# Fitting a nanobody to a bacterial adenylate cyclase

How do you hold on to a surface made mostly of loops? Our site, on an adenylate cyclase from Pseudomonadota, mixes oily leucines and phenylalanines with charged side chains and exposed backbone. A binder has to cover the oily parts while paying for every polar group it takes away from water.

Here is the target, which may be one domain of the enzyme: MAVEIERKFLVISDGWRAGADAGRILRQGYVAHDGDASVRVRLSGNEAWLTVKSGRTGLVRDEFEYAIPAADAAEMLDRLCADRVVGKTRYRVPHDGKVWEVDVFAGAVEGLILAEVEMHSVDERFDLPDWVGGEVTNDPRFRNSAIALLQGFETAD

And here is the starting nanobody: QVQLVESGGGVVQAGGSLRLSCAASGSDLSDNFVAWYRQAPGNVRRLVAAILFFADSINYEDSVRGRFTISRDNAENTVSLQMNSLKPEDTAIYYCNVKEILDDGFSAEDSWGQGTQVTVSS

Here is the predicted structure of the unmutated complex.
Amino acid sequence: MAVEIERKFLVISDGWRAGADAGRILRQGYVAHDGDASVRVRLSGNEAWLTVKSGRTGLVRDEFEYAIPAADAAEMLDRLCADRVVGKTRYRVPHDGKVWEVDVFAGAVEGLILAEVEMHSVDERFDLPDWVGGEVTNDPRFRNSAIALLQGFETAD
Amino acid sequence: QVQLVESGGGVVQAGGSLRLSCAASGSDLSDNFVAWYRQAPGNVRRLVAAILFFADSINYEDSVRGRFTISRDNAENTVSLQMNSLKPEDTAIYYCNVKEILDDGFSAEDSWGQGTQVTVSS
């Protein structure tokens, strides 16, 4: 998948929980980044991925994703991502013909819940669930890379 | 350039209270991660309490939960730490920290105060 079109929102209530699946635990970290691209490792159970993402806006992003051995991903997270690792549980939540991804973050940012929805085009319109709040699609503070920086604040050098 | 000035440290008997304050200039605290850290001799700085920029999210180190309260005054651009039921193990230099996530979403800029000593005697 080379292009992702996605909107991101704060979650402000727990109404989504009734429709959610069982959730999947994700660990992800950033091996490398610059202003134009990032290299991400993600581990979920026995599955893992290496992802190259681009773009500064959150709405439309290039994405190139490759399955990798889970053991390699675990080692990369431990050895190459250091304090840039985020843990979260991702739930899939059907709503009005779309499947939302609701991320419940763990660790130092506990209490943060974000919802994402993939779109077919930048102009697509749909009704928002009542459990979402402000849109943060273009707010760099809510990128997973930024959240990973906040996860490392428990000890400061 | 963000500048942070802590105040309110001192010497207090075990069981007592202190209120630390941090005044910020050069950045709006409501837009940033804001925290208190402490450093005991021979140790790294460790988080005590934080307010995340999505205002409802406050985190405390387990050993201070229920005894310390972090708060932010956006009109005065200050963050405070109310410390109650103080124990000798709370003795440390306390630092105010502001972490600003940069526009690239991958980098942050940390600003630190000079620190204020808190000493809790038995």

Every structure and every change in binding here comes from computation, and none has been checked by experiment. Residues are numbered sequentially along each chain, with no antibody scheme. Each step makes one or more swaps in the parent, the best design so far.

## The aromatic contacts of the three binding loops

We begin in the binder's CDR2 with F54→W, and the modelled interaction stays about the same. Phenylalanine rests against target L112 and F142. Tryptophan keeps both and also reaches V109 and L150, so there is room for a larger ring, but no evident reward. We keep the starting design as the parent.

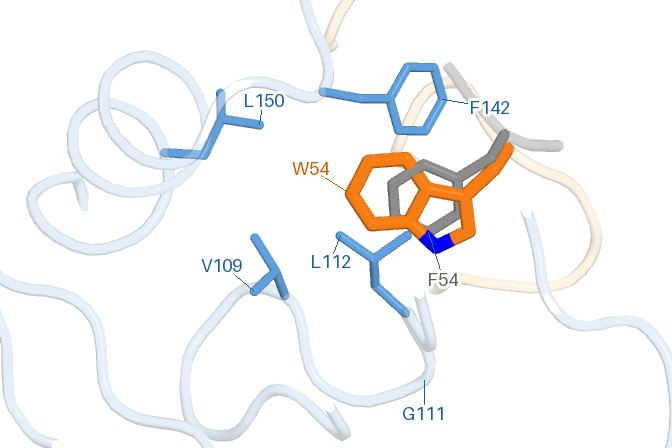
Binder F54→W, with the old side chain in gray, the new one in orange, and target V109, L112, F142 and L150 in blue. Each close-up shows one of several predicted models, with close polar atoms joined by dashes; the discussion ignores those that don't recur across predictions.

The next step combines F33→Y in CDR1 with L102→R and S107→P in CDR3, and it is expected to hurt. The tyrosine keeps target L150 and hydrogen bonds to the backbone of R141, but gives up F153. Binder position 102 stays peripheral, while the proline settles against target L149. Nearby, binder D31 gains a salt bridge to target R141, and binder L52 replaces F53 against target L150. Lost aromatic packing or a stiffened loop could outweigh the new polar bonds, but we cannot separate the swaps.

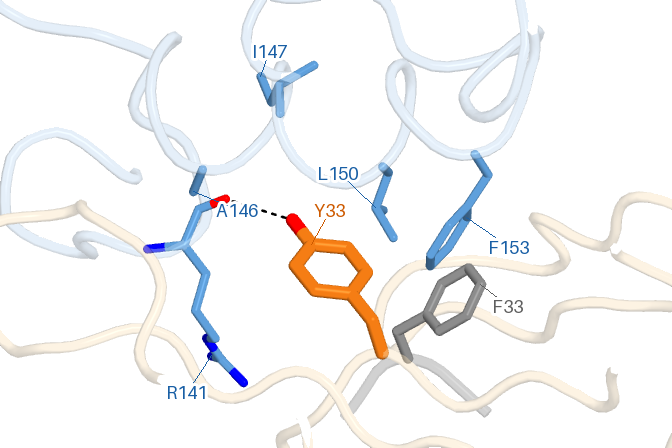
Binder F33→Y beside target R141, A146, L150 and F153.

With F106→Y in CDR3, predicted binding is essentially unchanged. Either ring lies among target Y30, H33, S38 and S145, and the added hydroxyl hydrogen bonds to S38. Binder L47 and N59 also pick up contacts with target A108 and G107, respectively. Perhaps the hydroxyl's new bond only repays the cost of leaving water. The parent stays.

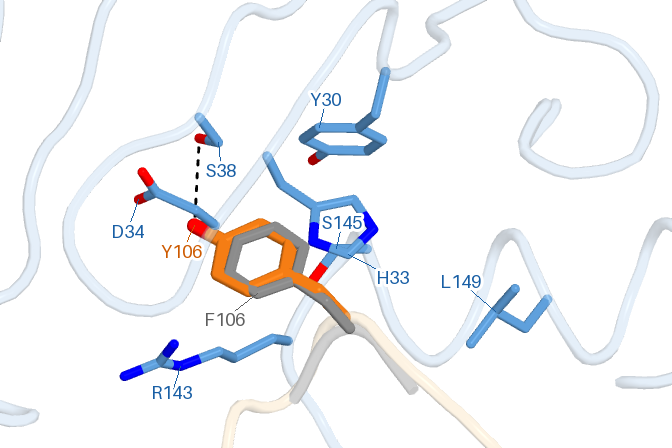
Binder F106→Y among target Y30, H33, S38 and S145.

Now take three CDR3 neighbours together: G105→V, F106→P and S107→M. The modelled interaction gets much weaker. In the parent, the glycine's backbone hydrogen bonds to target S145 and A146, the phenylalanine fills the adjoining patch, and the serine only grazes the target. The variant cannot be placed reliably, so we have no new contacts to read. A branched residue followed by proline may deny the loop the shape those bonds need.

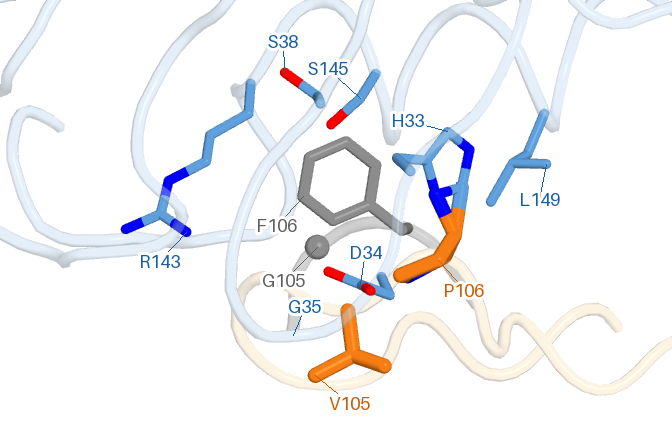
Binder G105→V and F106→P near target H33, S38, R143 and S145.

F106→W on its own makes little predicted difference. Tryptophan keeps the phenylalanine's partners and adds target R84, through packing and a backbone hydrogen bond. Other contacts are traded, with binder L47, for example, moving from target F153 to A108. The larger ring seems to be accommodated without improving the overall fit, and it is not kept.

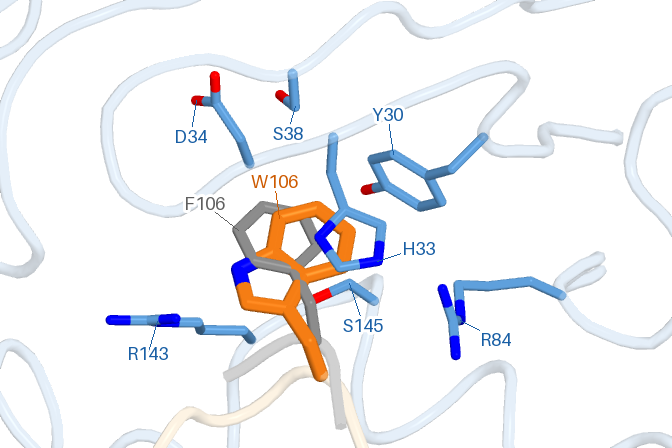
Binder F106→W with target Y30, H33, S38, R84 and S145.

## The far side of CDR2 and the length of CDR3

For S57→Y in CDR2, the modelled interaction holds roughly steady. Serine only brushes target E110 and G111, whereas tyrosine lies against G111 and L112. Meanwhile binder F54 loses its own contact with target L112, so one side chain may simply be taking over from another.

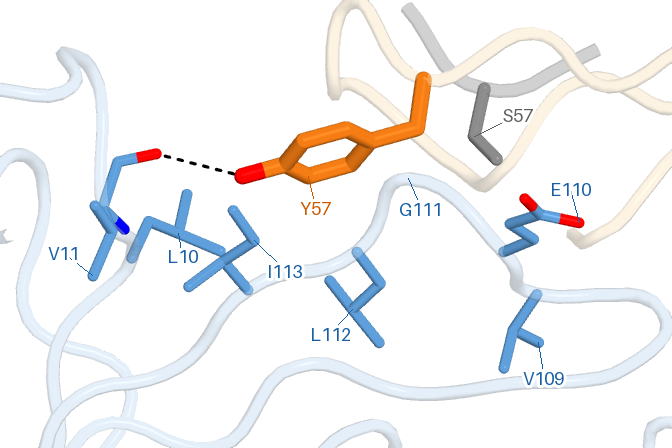
Binder S57→Y beside target E110, G111 and L112.

Next, N59→Y in CDR2 comes with S107→Q and A108→R in CDR3, a combination expected to hurt badly. The asparagine's hydrogen bond to the backbone of target A108 disappears, and the tyrosine hardly reaches the target. The glutamine meets target L149, but the arginine finds no lasting partner. Despite some new packing elsewhere, binder D31 also loses its backbone bond to target R141. The missing bonds may explain the decline, though no single swap can be blamed.

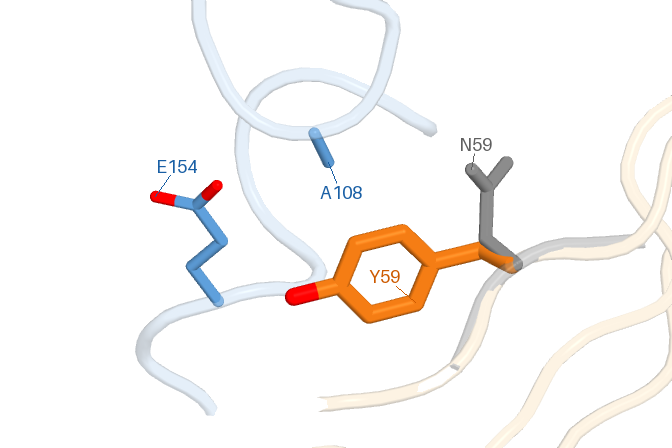
Binder N59→Y near target A108 and E154, with the old binder laid onto the new pose.

K99→Y, at the base of CDR3, makes the modelled interaction much weaker. Lysine has only a glancing contact with target L150. Tyrosine presses against target L149, L150 and F153 and hydrogen bonds to R84. That looks like a richer interface, and the contacts do not explain the loss.

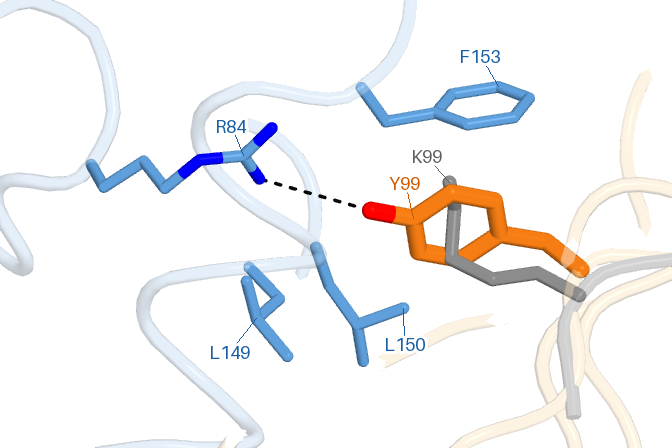
Binder K99→Y with target R84, L149, L150 and F153.

Further along CDR3, G105→K is expected to hurt severely. The parent's glycine bonds through its backbone to target S145 and A146, while the lysine variant has no dependable bound arrangement. This time the glycine is the only residue changed. A reasonable inference, which also fits the earlier valine, is that this close approach of two backbones needs glycine's small size or its freedom to bend.

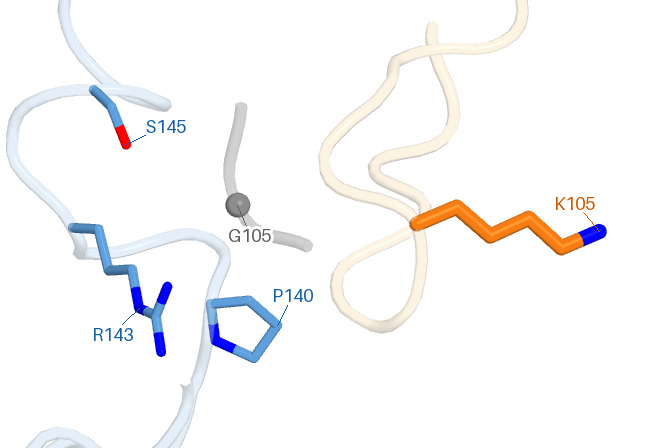
Binder G105→K laid onto the parent's pose, near target P140, R143 and S145.

We return to the base of the loop with K99→F, and the modelled interaction gets weaker. Where lysine only skims target L150, the ring covers L149, L150 and F153. Binder A35 gains contact with target F153 as binder L47 loses it. Both aromatic replacements therefore add packing and fare worse. Lysine's charge or flexibility may matter in a way these contacts do not show.

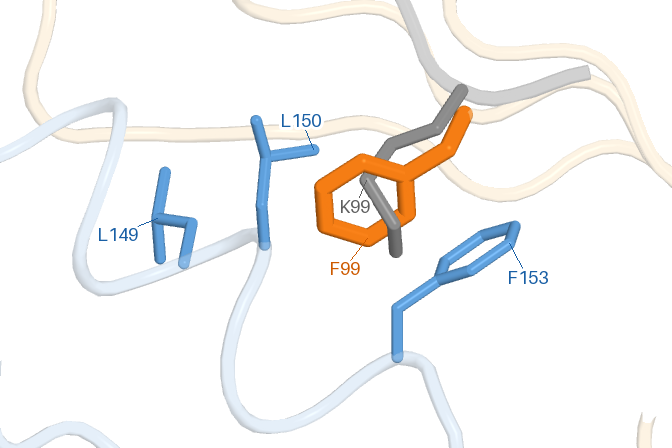
Binder K99→F against target L149, L150 and F153.

## Where CDR2 and CDR3 meet the target's loops

Combining F53→D in CDR2 with D103→N and A108→G in CDR3 is expected to hurt a great deal. In the parent, F53 lies against target R141, F142 and L150, while the other two residues have only marginal contacts. No trustworthy pose emerges for the variant. Putting a carboxylate where a ring covered largely oily surface is the natural suspect, but that swap is never tested alone.

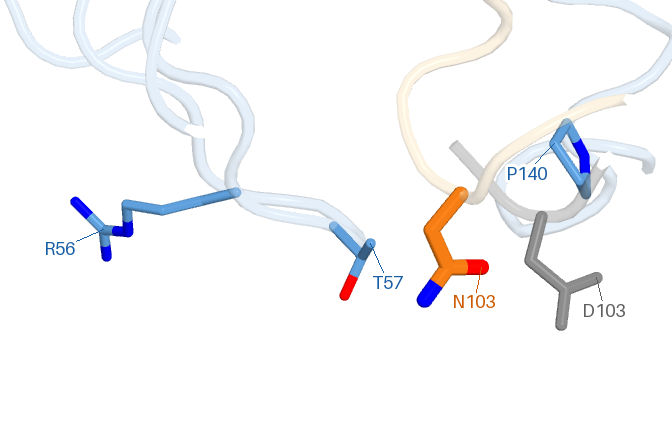
Binder D103→N with target R56, T57 and P140.

With N59→I in CDR2, the modelled interaction weakens. Asparagine hydrogen bonds to the backbone of target A108, and isoleucine merely leans on that residue. It appears that so small a patch of packing cannot pay for the lost bond.

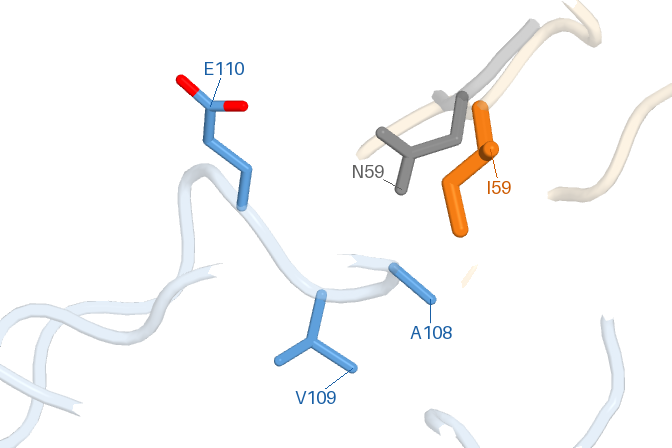
Binder N59→I beside target A108, V109 and E110.

The next step makes F53→V, I101→N and F106→V, and predicted binding is far weaker. All three original side chains rest on the target: binder F53 and I101 share target R141, with I101 also on A146, and binder F106 occupies the patch around target Y30. The variant cannot be positioned with confidence. Shrinking two rings and making the isoleucine polar probably removes too much nonpolar surface at once.

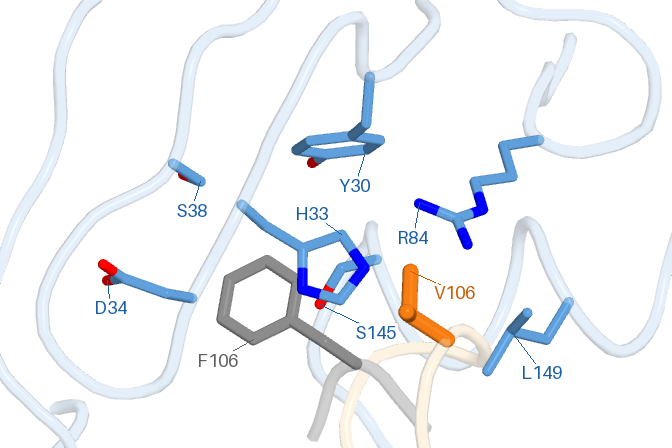
Binder F106→V laid onto the parent's pose, among target Y30, H33, S38 and S145.

Now we change the charges of CDR3 with E100→R, D103→E and F106→D. The modelled interaction comes out about even. Binder position 100 still has no steady partner, and 103 stays at the fringe. The aspartate keeps only target H33 from the ring's old patch, but adds D34, a salt bridge to R56 and a backbone bond to R84. The whole binder shifts, gaining contacts at target G107 and A108 while losing hydrogen bonds to R141 and S145. In this company, then, a polar arrangement seems able to stand in for the ring. The parent is unchanged.

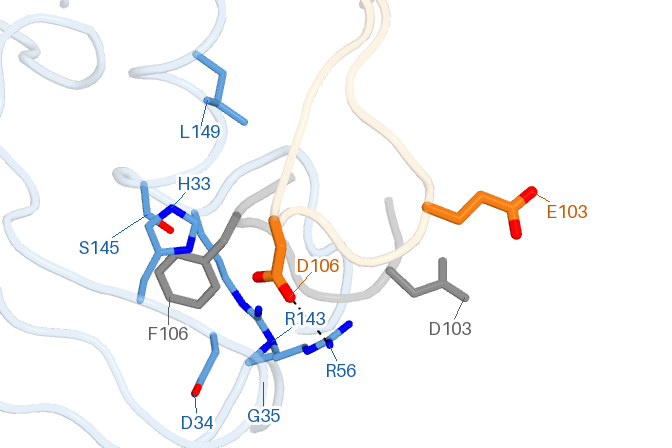
Binder F106→D and D103→E near target H33, D34, R56 and S145.

F54→I, back in CDR2, is expected neither to help nor to hurt. Isoleucine keeps target F142 and exchanges L112 for L10, while binder L52 moves from target V109 to cover L112. Taken with the tryptophan, this suggests that position 54 accepts hydrophobic side chains of quite different shapes.

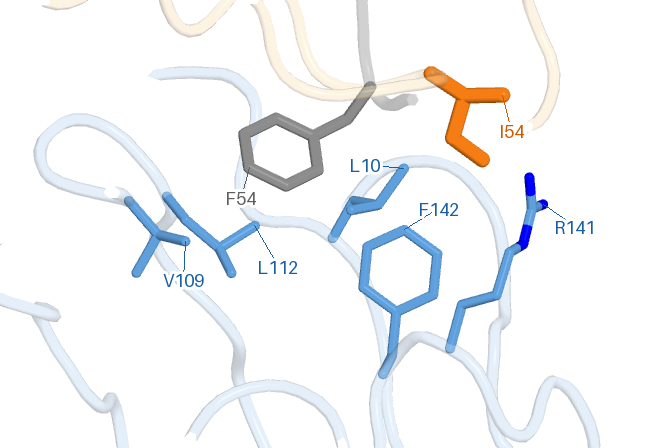
Binder F54→I with target L10, V109, L112 and F142.

One swap in each loop, F33→K, F54→Y and D104→P, leaves the modelled interaction much weaker. The tyrosine keeps the old ring's partners. The lysine stays on target L150 and bonds to its backbone, but lets go of F153. The proline touches target P140 in place of the aspartate's backbone bond to R143, and neighbouring binder G105 loses its bond to target A146. A new salt bridge from binder D31 to target R141 does not rescue the design. The disturbed CDR3 backbone and the lost CDR1 ring are both plausible causes.

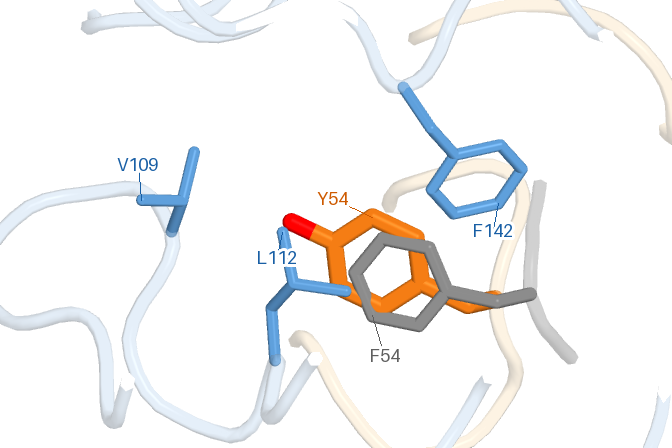
Binder F54→Y beside target V109, L112 and F142.

Still working from the starting design, we make S57→I, D103→R and F106→Y, and the modelled interaction gets stronger. Isoleucine lies on target G111 and L112, where serine made little contact, and binder F54 moves from target L112 to R141. The arginine, like the aspartate before it, only grazes target P140. The tyrosine keeps the ring's packing and again hydrogen bonds to target S38. Since F106→Y alone is neutral, the gain presumably needs at least one of the other swaps, but we cannot say which. All three go into the new parent.

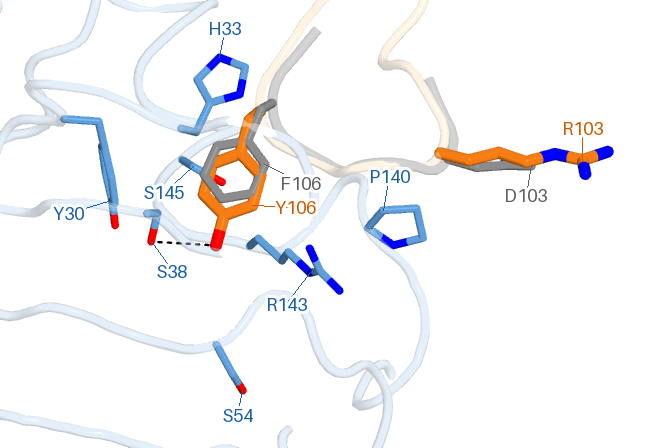
Binder F106→Y and D103→R with target Y30, H33, S38, P140 and S145.

On this parent, N59→Y is expected to help. The asparagine here hydrogen bonds to the backbone of target A108 and E110. Tyrosine gives up those bonds and spreads across target G107, A108, E110 and F153, while binder W112, in the framework, gains contact with target T155. A broad ring can apparently repay the lost bonding where isoleucine could not. Recall that this same swap hardly reached the target in an earlier, much poorer design. Both the parent and the accompanying swaps differed there, so its value seems to depend on context. This time it is carried forward.

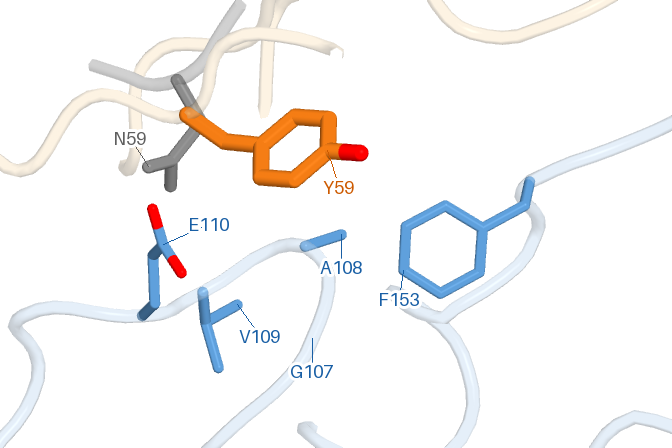
Binder N59→Y against target G107, A108, E110 and F153.

## The whole interface

The best design overall carries S57→I, N59→Y, D103→R and F106→Y: QVQLVESGGGVVQAGGSLRLSCAASGSDLSDNFVAWYRQAPGNVRRLVAAILFFADIIYYEDSVRGRFTISRDNAENTVSLQMNSLKPEDTAIYYCNVKEILRDGYSAEDSWGQGTQVTVSS

Its modelled interaction is much stronger than the starting design's, with moderate confidence in the predicted interface. The framework takes part too. Binder Y37, Q39 and V44 through L47 meet the target's tail between G152 and D157, and binder R46 and R65 form salt bridges with target E154 and E110, respectively.

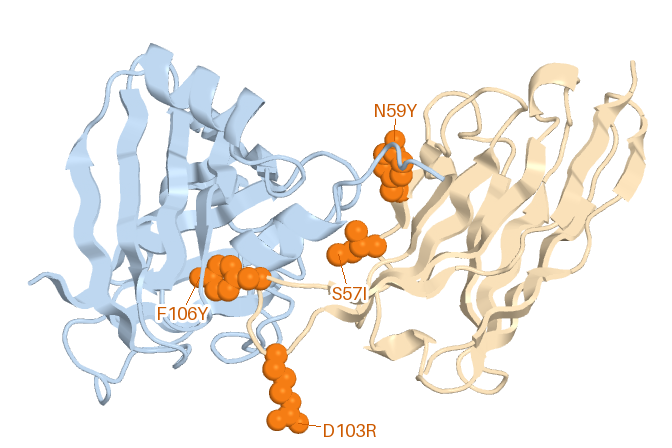
The final complex, with the target in pale blue, the binder in pale orange and the changed side chains as orange spheres.

So what does this target want? The predictions favor a CDR3 backbone that can hydrogen bond to target R143, S145 and A146, with glycine at binder position 105. They favor keeping binder F33, F53 and I101 over the surface formed by target R141, F142, A146 and L150, although that evidence comes from combined swaps. Along target G107 to L112, the preferred design offers isoleucine at binder position 57 and tyrosine at 59, and only the tyrosine shows a gain as a single swap.

There is more freedom at binder position 54, which takes several hydrophobic shapes, and at 106, which takes any of the three aromatics tried, or even aspartate in a shifted pose. The predictions argue against a bulky residue at 105, a ring in place of K99 and isoleucine at 59. More tentatively, they disfavor charges at 33 or 53 and prolines in the contacting stretch of CDR3. On this surface, they favor added packing only in particular places, and with the CDR3 backbone bonds left intact.